# Designing a minibinder for a GCN5 family N-acetyltransferase

This site on the GCN5 family N-acetyltransferase from Methylobacterium indicum poses a mixed chemical problem. It offers backbone groups that need hydrogen-bond partners, along with nonpolar patches bordered by charged side chains. A binder has to cover the greasy parts without stranding the polar ones.

Target sequence: MMTGFHLPLPDGDDRRPDPPDGDRLARLRFISAQARERYRSVPGLAGVADSPPLTEARFAACRVQVAVDDASGEIVGFAATRLLDGLLFLDNISVEAGASGRGIGTALLDRVRAWAARLNAPAITLTTFREPAWNGPWFRRHGFRPMPLDRIGPGLRAVMDR

Starting binder, 79 residues: MTEEDEEFYKKKGHNVFFFLPPKSKEQILEFLEKQIDELIKKIEEDDDDDEEKEELIESLEWNKKLYERVLNGSFYLKF

Co-folded model of the target and the binder:
């Protein structure tokens, strides 16, 4: 039960998301950038580690669930979602490298699934890189399945083309 | 998922995944109706025939298609 972190409210509200604060935004962008460092050692994807983190505009378009470390009071992970093609798109889910292995990613994903259910969204969607061995299996263990191409809408196709 | 789909994803270097939350058909349709209404409103508020308006119209048509798939049950086929 006690895992050394918590996920503050509001979770599962119908209200539209507010843009993040400046300090909060910088922290979220730092976590996103740090999470990309693991790609530095992946053949063909080392350039991802140097890519800019999620922009202010993308965060402002998202509902953001954070995870906060109980001891430090610092944000140590987040999940950012937005509506896309009539479905709930998980734009990013990231955990600070130093906080990995504590179940934070699972807790964040559980909150995303709870939010989708409360919205009555028909599905949650996401994209991942194929080459890293860790992302696909993790999502499959959490009930995610490969999406048939004829179900992918124009917004998600645009995401894939970036 | 077809072999053509798999080849497409291999070329892109990305996977696309989905999750189907627990749901009531009636509640999902109500959700989609709200999305469709909001898109119609945005299109009506856009005075220009520009790229943004074209994207909204495309999104609206996609959401109507999704609504029909949920209504007739075909959204779930081949998932």

All structures and binding effects here are computed estimates that only experiments could confirm. Each design is compared with the reference, meaning the best binder so far.

## The binder's strand and first helix

For F19S, the predicted effect on binding is essentially nil. The binder's Phe19 sits in a strand, sharing a backbone hydrogen bond with target Ile124 while its ring touches Arg113, Ile124, Gly143 and Phe144. Serine keeps that bond and the Phe144 contact, although binder Pro21 loses touch with target Ala116 and Ala117. Backbone pairing may matter more here than the ring. The starting binder remains the reference.

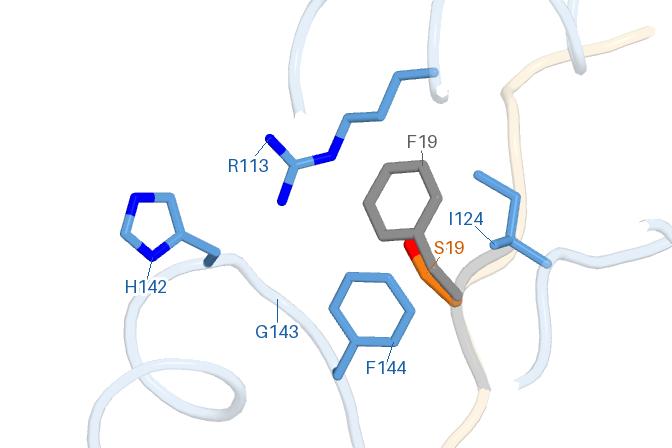
F19S near target Arg113, Ile124 and Phe144, with the old side chain in gray, the new one in orange and target residues in blue. The close-ups each come from a single predicted structure, whose polar contacts are dashed; the text counts only contacts that most of the models share.

The modelled grip of F8N neither tightens nor loosens. Phe8, in the binder's first helix, rests on target Leu149 and Met160, whereas asparagine finds no steady partner. The salt bridge from binder Glu6 to target Arg130 also disappears, while binder His14 picks up Met160. This hydrophobic contact seems dispensable, but the edit is not kept.

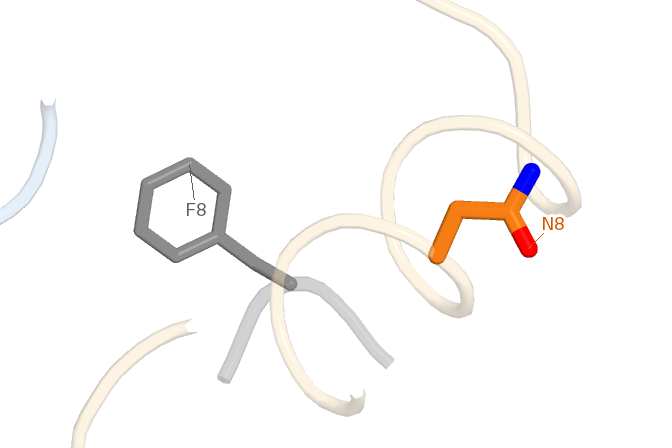
F8N, with the old binder laid onto the new pose and no target residue close enough to draw.

The predicted outcome for F19N, set against the reference, is a wash. Like serine, asparagine retains the backbone bond to target Ile124 and the contact with Phe144. It also hydrogen-bonds to the backbone of Gly143, which may offset the lost ring contacts. Phe19 stays.

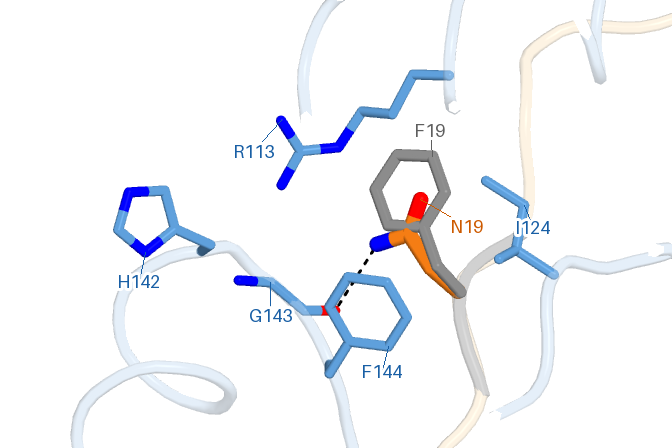
F19N beside target Ile124, Gly143 and Phe144.

Taken alone, K10I is expected to bind about as tightly as the reference. Lys10 in the binder's first helix only grazes target Arg130, and isoleucine makes no lasting contact. Neighboring Tyr9 slips off target Leu149 and Met160 at no apparent cost. A nonpolar side chain seems to have nothing to cover here, and Lys10 stays.

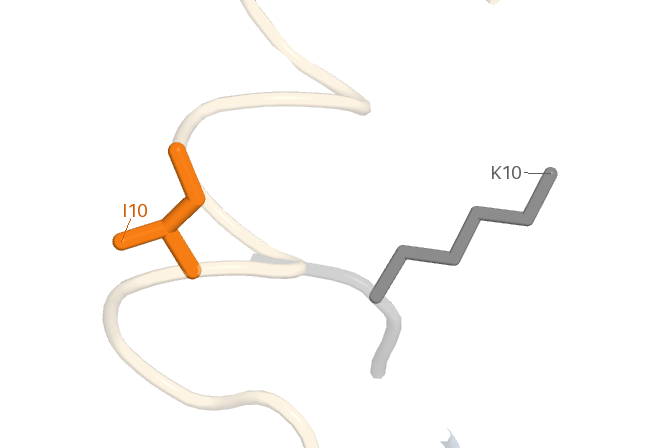
K10I, with the old binder overlaid on the new pose and no target residue within drawing range.

## The tail and third helix

K78L comes out with no gain and no loss in predicted binding. In the binder's tail, lysine and leucine both just brush target Pro148, probably too lightly for their chemistry to matter. The reference is unchanged.

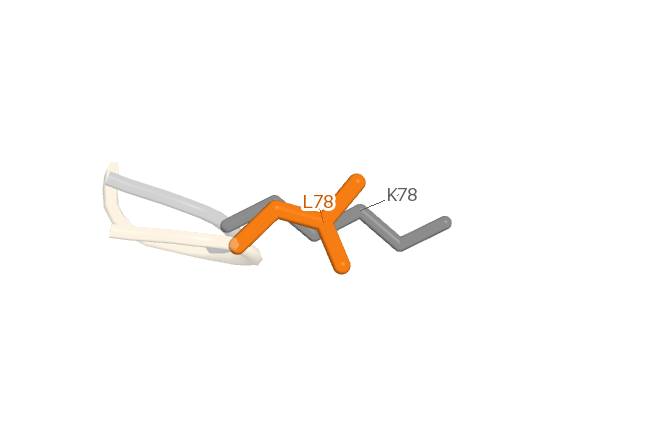
K78L, with no target residue near enough to be shown.

Under R69K, the interface is predicted to become neither stronger nor weaker. Arg69 in the binder's third helix lies against target Arg151, putting like charges close together. Lysine leaves that contact and hydrogen-bonds to the backbone of Asp150. Any relief from repulsion may be balanced by the lost packing, and Arg69 stays.

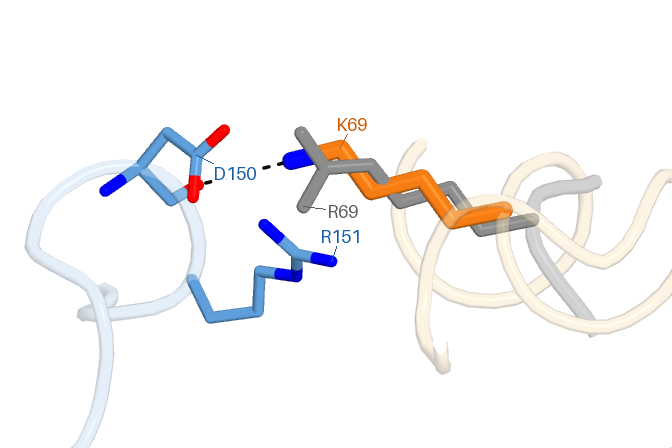
R69K next to target Asp150 and Arg151.

For L66Y, the computed effect on binding is strongly unfavorable. Leu66, also in the binder's third helix, fits against target Gly86 and Leu87. Tyrosine gives up Gly86, touches Asp85 and Leu87, and hydrogen-bonds to the backbone of Arg151. Despite that new bond, the longer, rigid side chain probably suits this spot poorly. The edit is dropped.

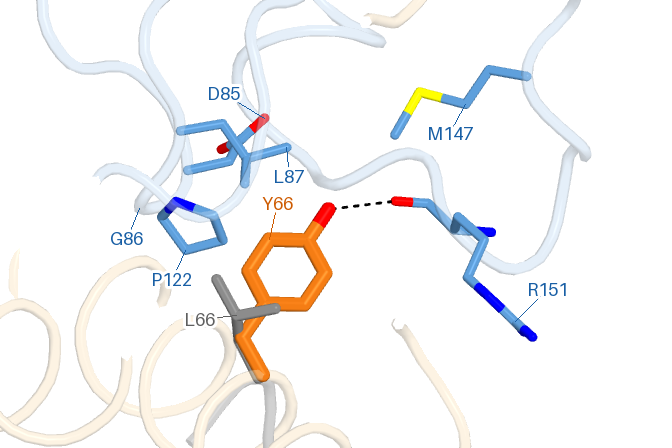
L66Y among target Asp85, Gly86, Leu87 and Arg151.

With F75W, the modelled grip on the target tightens. Phe75, in the loop after the binder's third helix, touches only target Pro122. Tryptophan keeps that contact, reaches Leu87 and Arg151, and forms a hydrogen bond to Arg151 through its backbone. Binder Trp62 also gains a hydrogen bond to the backbone of target Asp85. The larger ring plausibly fills space that phenylalanine leaves open, and this design becomes the reference.

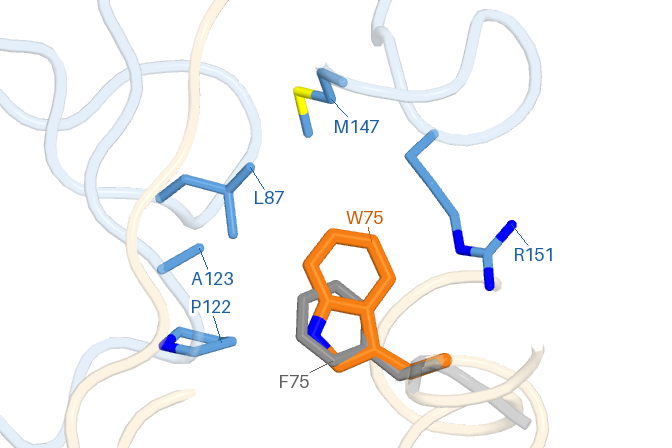
F75W with target Leu87, Pro122 and Arg151.

## The strand's ends and the helical face

The predicted outcome for H14R, relative to the new reference, is a gain. At the start of the binder's strand, histidine and arginine both lie against target Phe129. Arginine's long, flexible side chain may sit better on that ring, but the unchanged contacts do not explain the improvement. The reference now carries F75W/H14R.

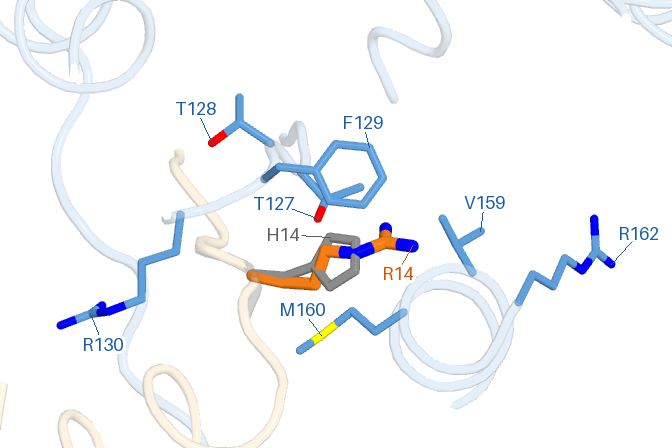
H14R near target Phe129, Arg130 and Met160.

Taken alone, F19L is expected to bind less tightly than the reference. Leucine keeps the ring's target partners, Arg113, Ile124, Gly143 and Phe144, as well as the backbone bond. Elsewhere, binder Asp5 loses its hydrogen bond to the backbone of target Leu149, while binder Arg14 gains one to the backbone of Val159. Serine and asparagine are tolerated here, albeit in the starting binder, so reduced size is not a sufficient explanation. The cause is unclear, and Phe19 stays.

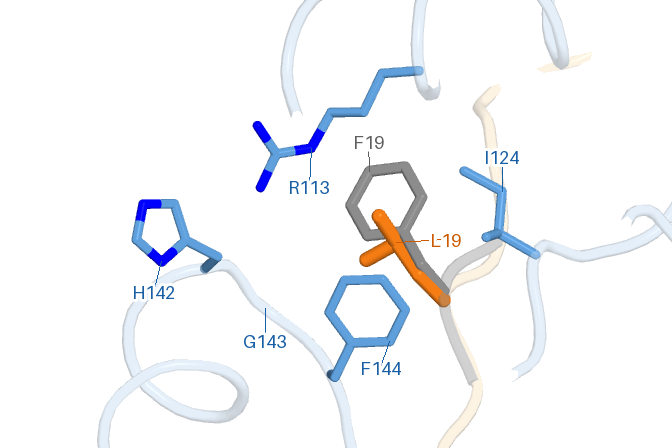
F19L beside target Arg113, Ile124, Gly143 and Phe144.

E58I leaves predicted binding about where it is. Glu58 in the binder's third helix leans on target Pro154, and isoleucine does the same, while binder Val16 gains a contact with target Leu156. Glutamate's methylene groups may already give the proline enough nonpolar contact. The edit is not carried forward.

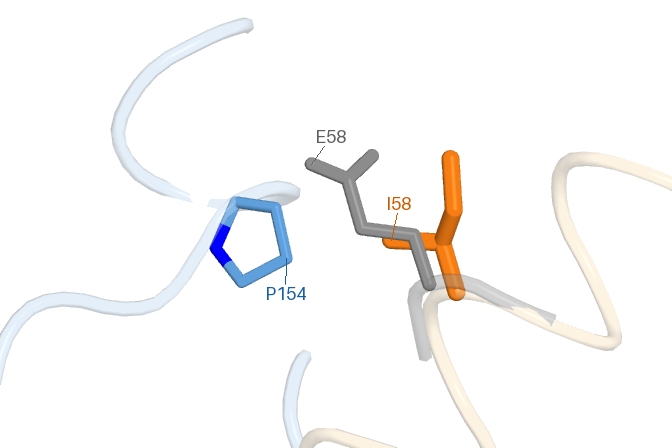
E58I against target Pro154.

Under F31V, the interface is predicted to become much weaker. From the binder's second helix, Phe31 spans target Leu83, Leu119, Asn120, Ala121 and Pro122. Valine reaches only Asn120. It is still hydrophobic, but apparently too short to cover this broad, mostly nonpolar patch. Phe31 stays.

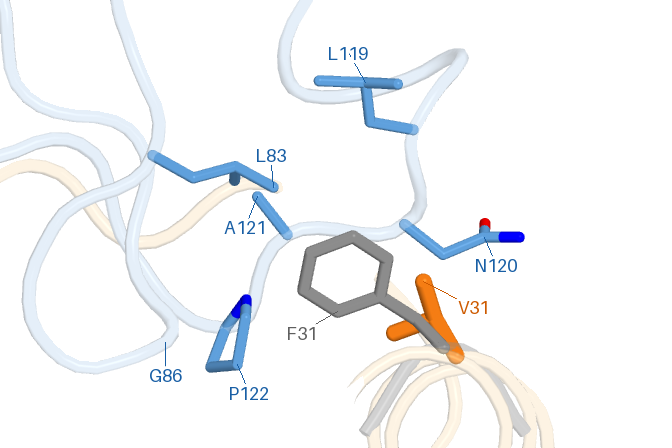
F31V with target Leu83, Leu119, Asn120, Ala121 and Pro122.

For L66Y, now made on the F75W/H14R reference, the predicted effect is again strongly unfavorable. Tyrosine trades target Gly86 for Pro122 while keeping Leu87. Binder Leu32 loses its own contact with Pro122, and binder Leu77 loses its backbone hydrogen bond to target Arg151. In both backgrounds tyrosine abandons Gly86, which supports the idea that it cannot settle where leucine does. Leu66 stays.

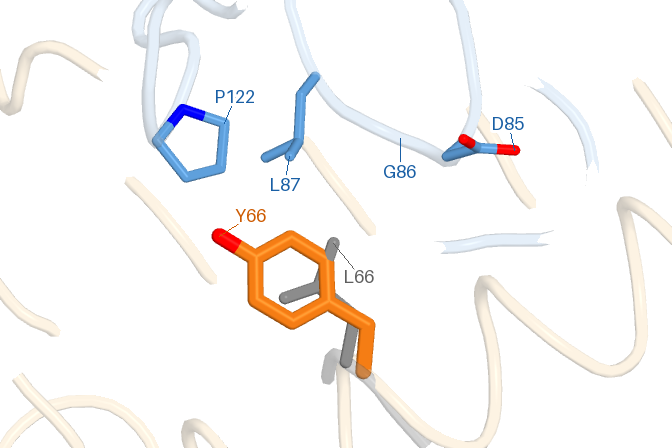
L66Y near target Gly86, Leu87 and Pro122.

## The loops and the strand's entry

The grip of K23N on the target is predicted to tighten. In the loop after the binder's strand, lysine and asparagine both touch target Ala117 and Asn120, hydrogen-bonding to the backbone of the former and to the latter. Binder Phe17 gains a contact with target Thr128. A shorter, neutral side chain might make the same bonds with less loss of flexibility, though the contacts do not settle the reason. K23N joins the reference.

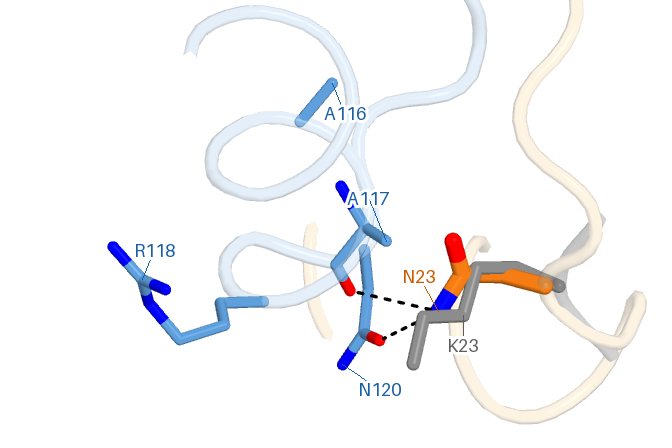
K23N beside target Ala117 and Asn120.

The predicted outcome for R14Q, compared with that reference, is a wash. Binder Arg14 here touches both target Phe129 and Met160. Glutamine lets go of Phe129, stays on Met160 and adds a hydrogen bond to its backbone. Since a neutral side chain does about as well, arginine's advantage over histidine probably does not depend on charge alone. Arg14 stays.

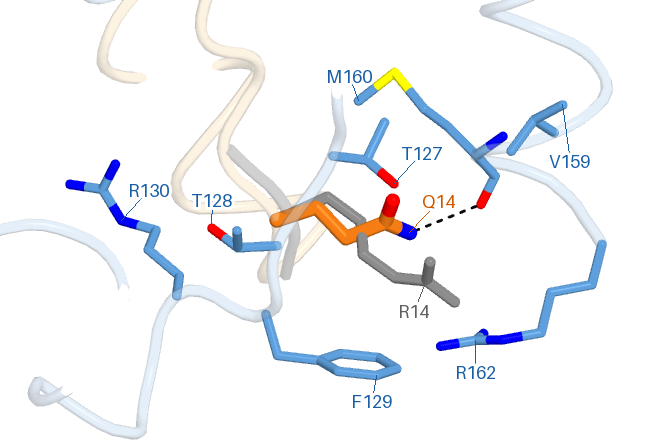
R14Q near target Phe129 and Met160.

Taken alone, L77N is expected to bind about as well as the reference. Leu77 in the binder's tail hydrogen-bonds to target Arg151 through its backbone, and asparagine does likewise. That likely explains why the side chain makes little difference. The edit is not kept.

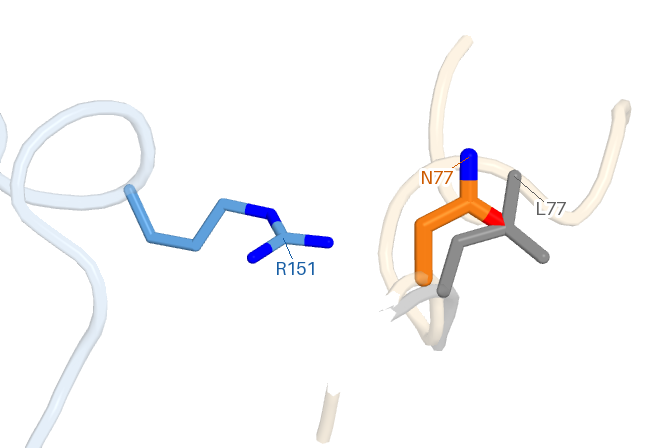
L77N next to target Arg151.

## The whole interface

The best design carries H14R/K23N/F75W. It is predicted to bind far better than the starting binder, and its interface is modelled with confidence.

Final sequence: MTEEDEEFYKKKGRNVFFFLPPNSKEQILEFLEKQIDELIKKIEEDDDDDEEKEELIESLEWNKKLYERVLNGSWYLKF

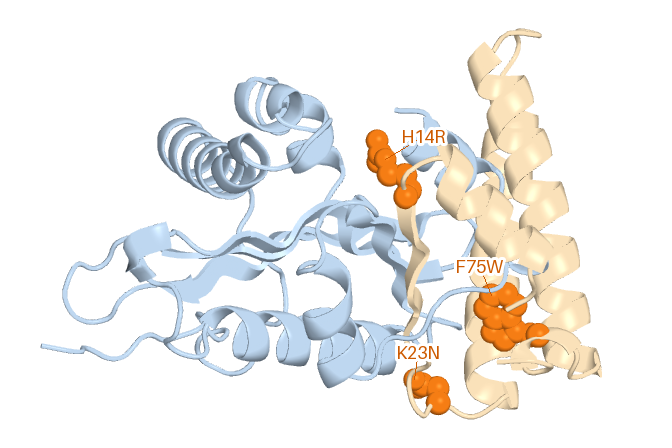
The final complex, with the target in pale blue, the binder in pale orange and the side chains that differ from the start as orange spheres.

The predictions favor a binder that pairs its strand with the target and places well-fitted nonpolar side chains beside it. In the final model, binder residues 15 to 19 form backbone hydrogen bonds with target Ile124, Leu126, Thr128, Arg145 and Met147. Binder Phe17 and Trp62 also make broad contacts, although neither is tested by an edit.

The clearest side-chain preferences are a large ring at binder position 31 for the patch around target Leu119 and Pro122, leucine at 66 against Gly86 and Leu87, and tryptophan at 75 to span Leu87, Pro122 and Arg151. Position 14 favors a long polar side chain, arginine or glutamine, near target Met160. Position 23 favors asparagine over lysine beside target Ala117 and Asn120.

Binder positions 8, 10, 58, 69, 77 and 78 tolerate the edits tried, and adding hydrophobicity at 10, 58 or 78 brings no predicted benefit. The models argue most strongly against shrinking Phe31 to valine or putting tyrosine at 66. They also disfavor leucine at 19, even though small polar residues are tolerated there in the starting binder.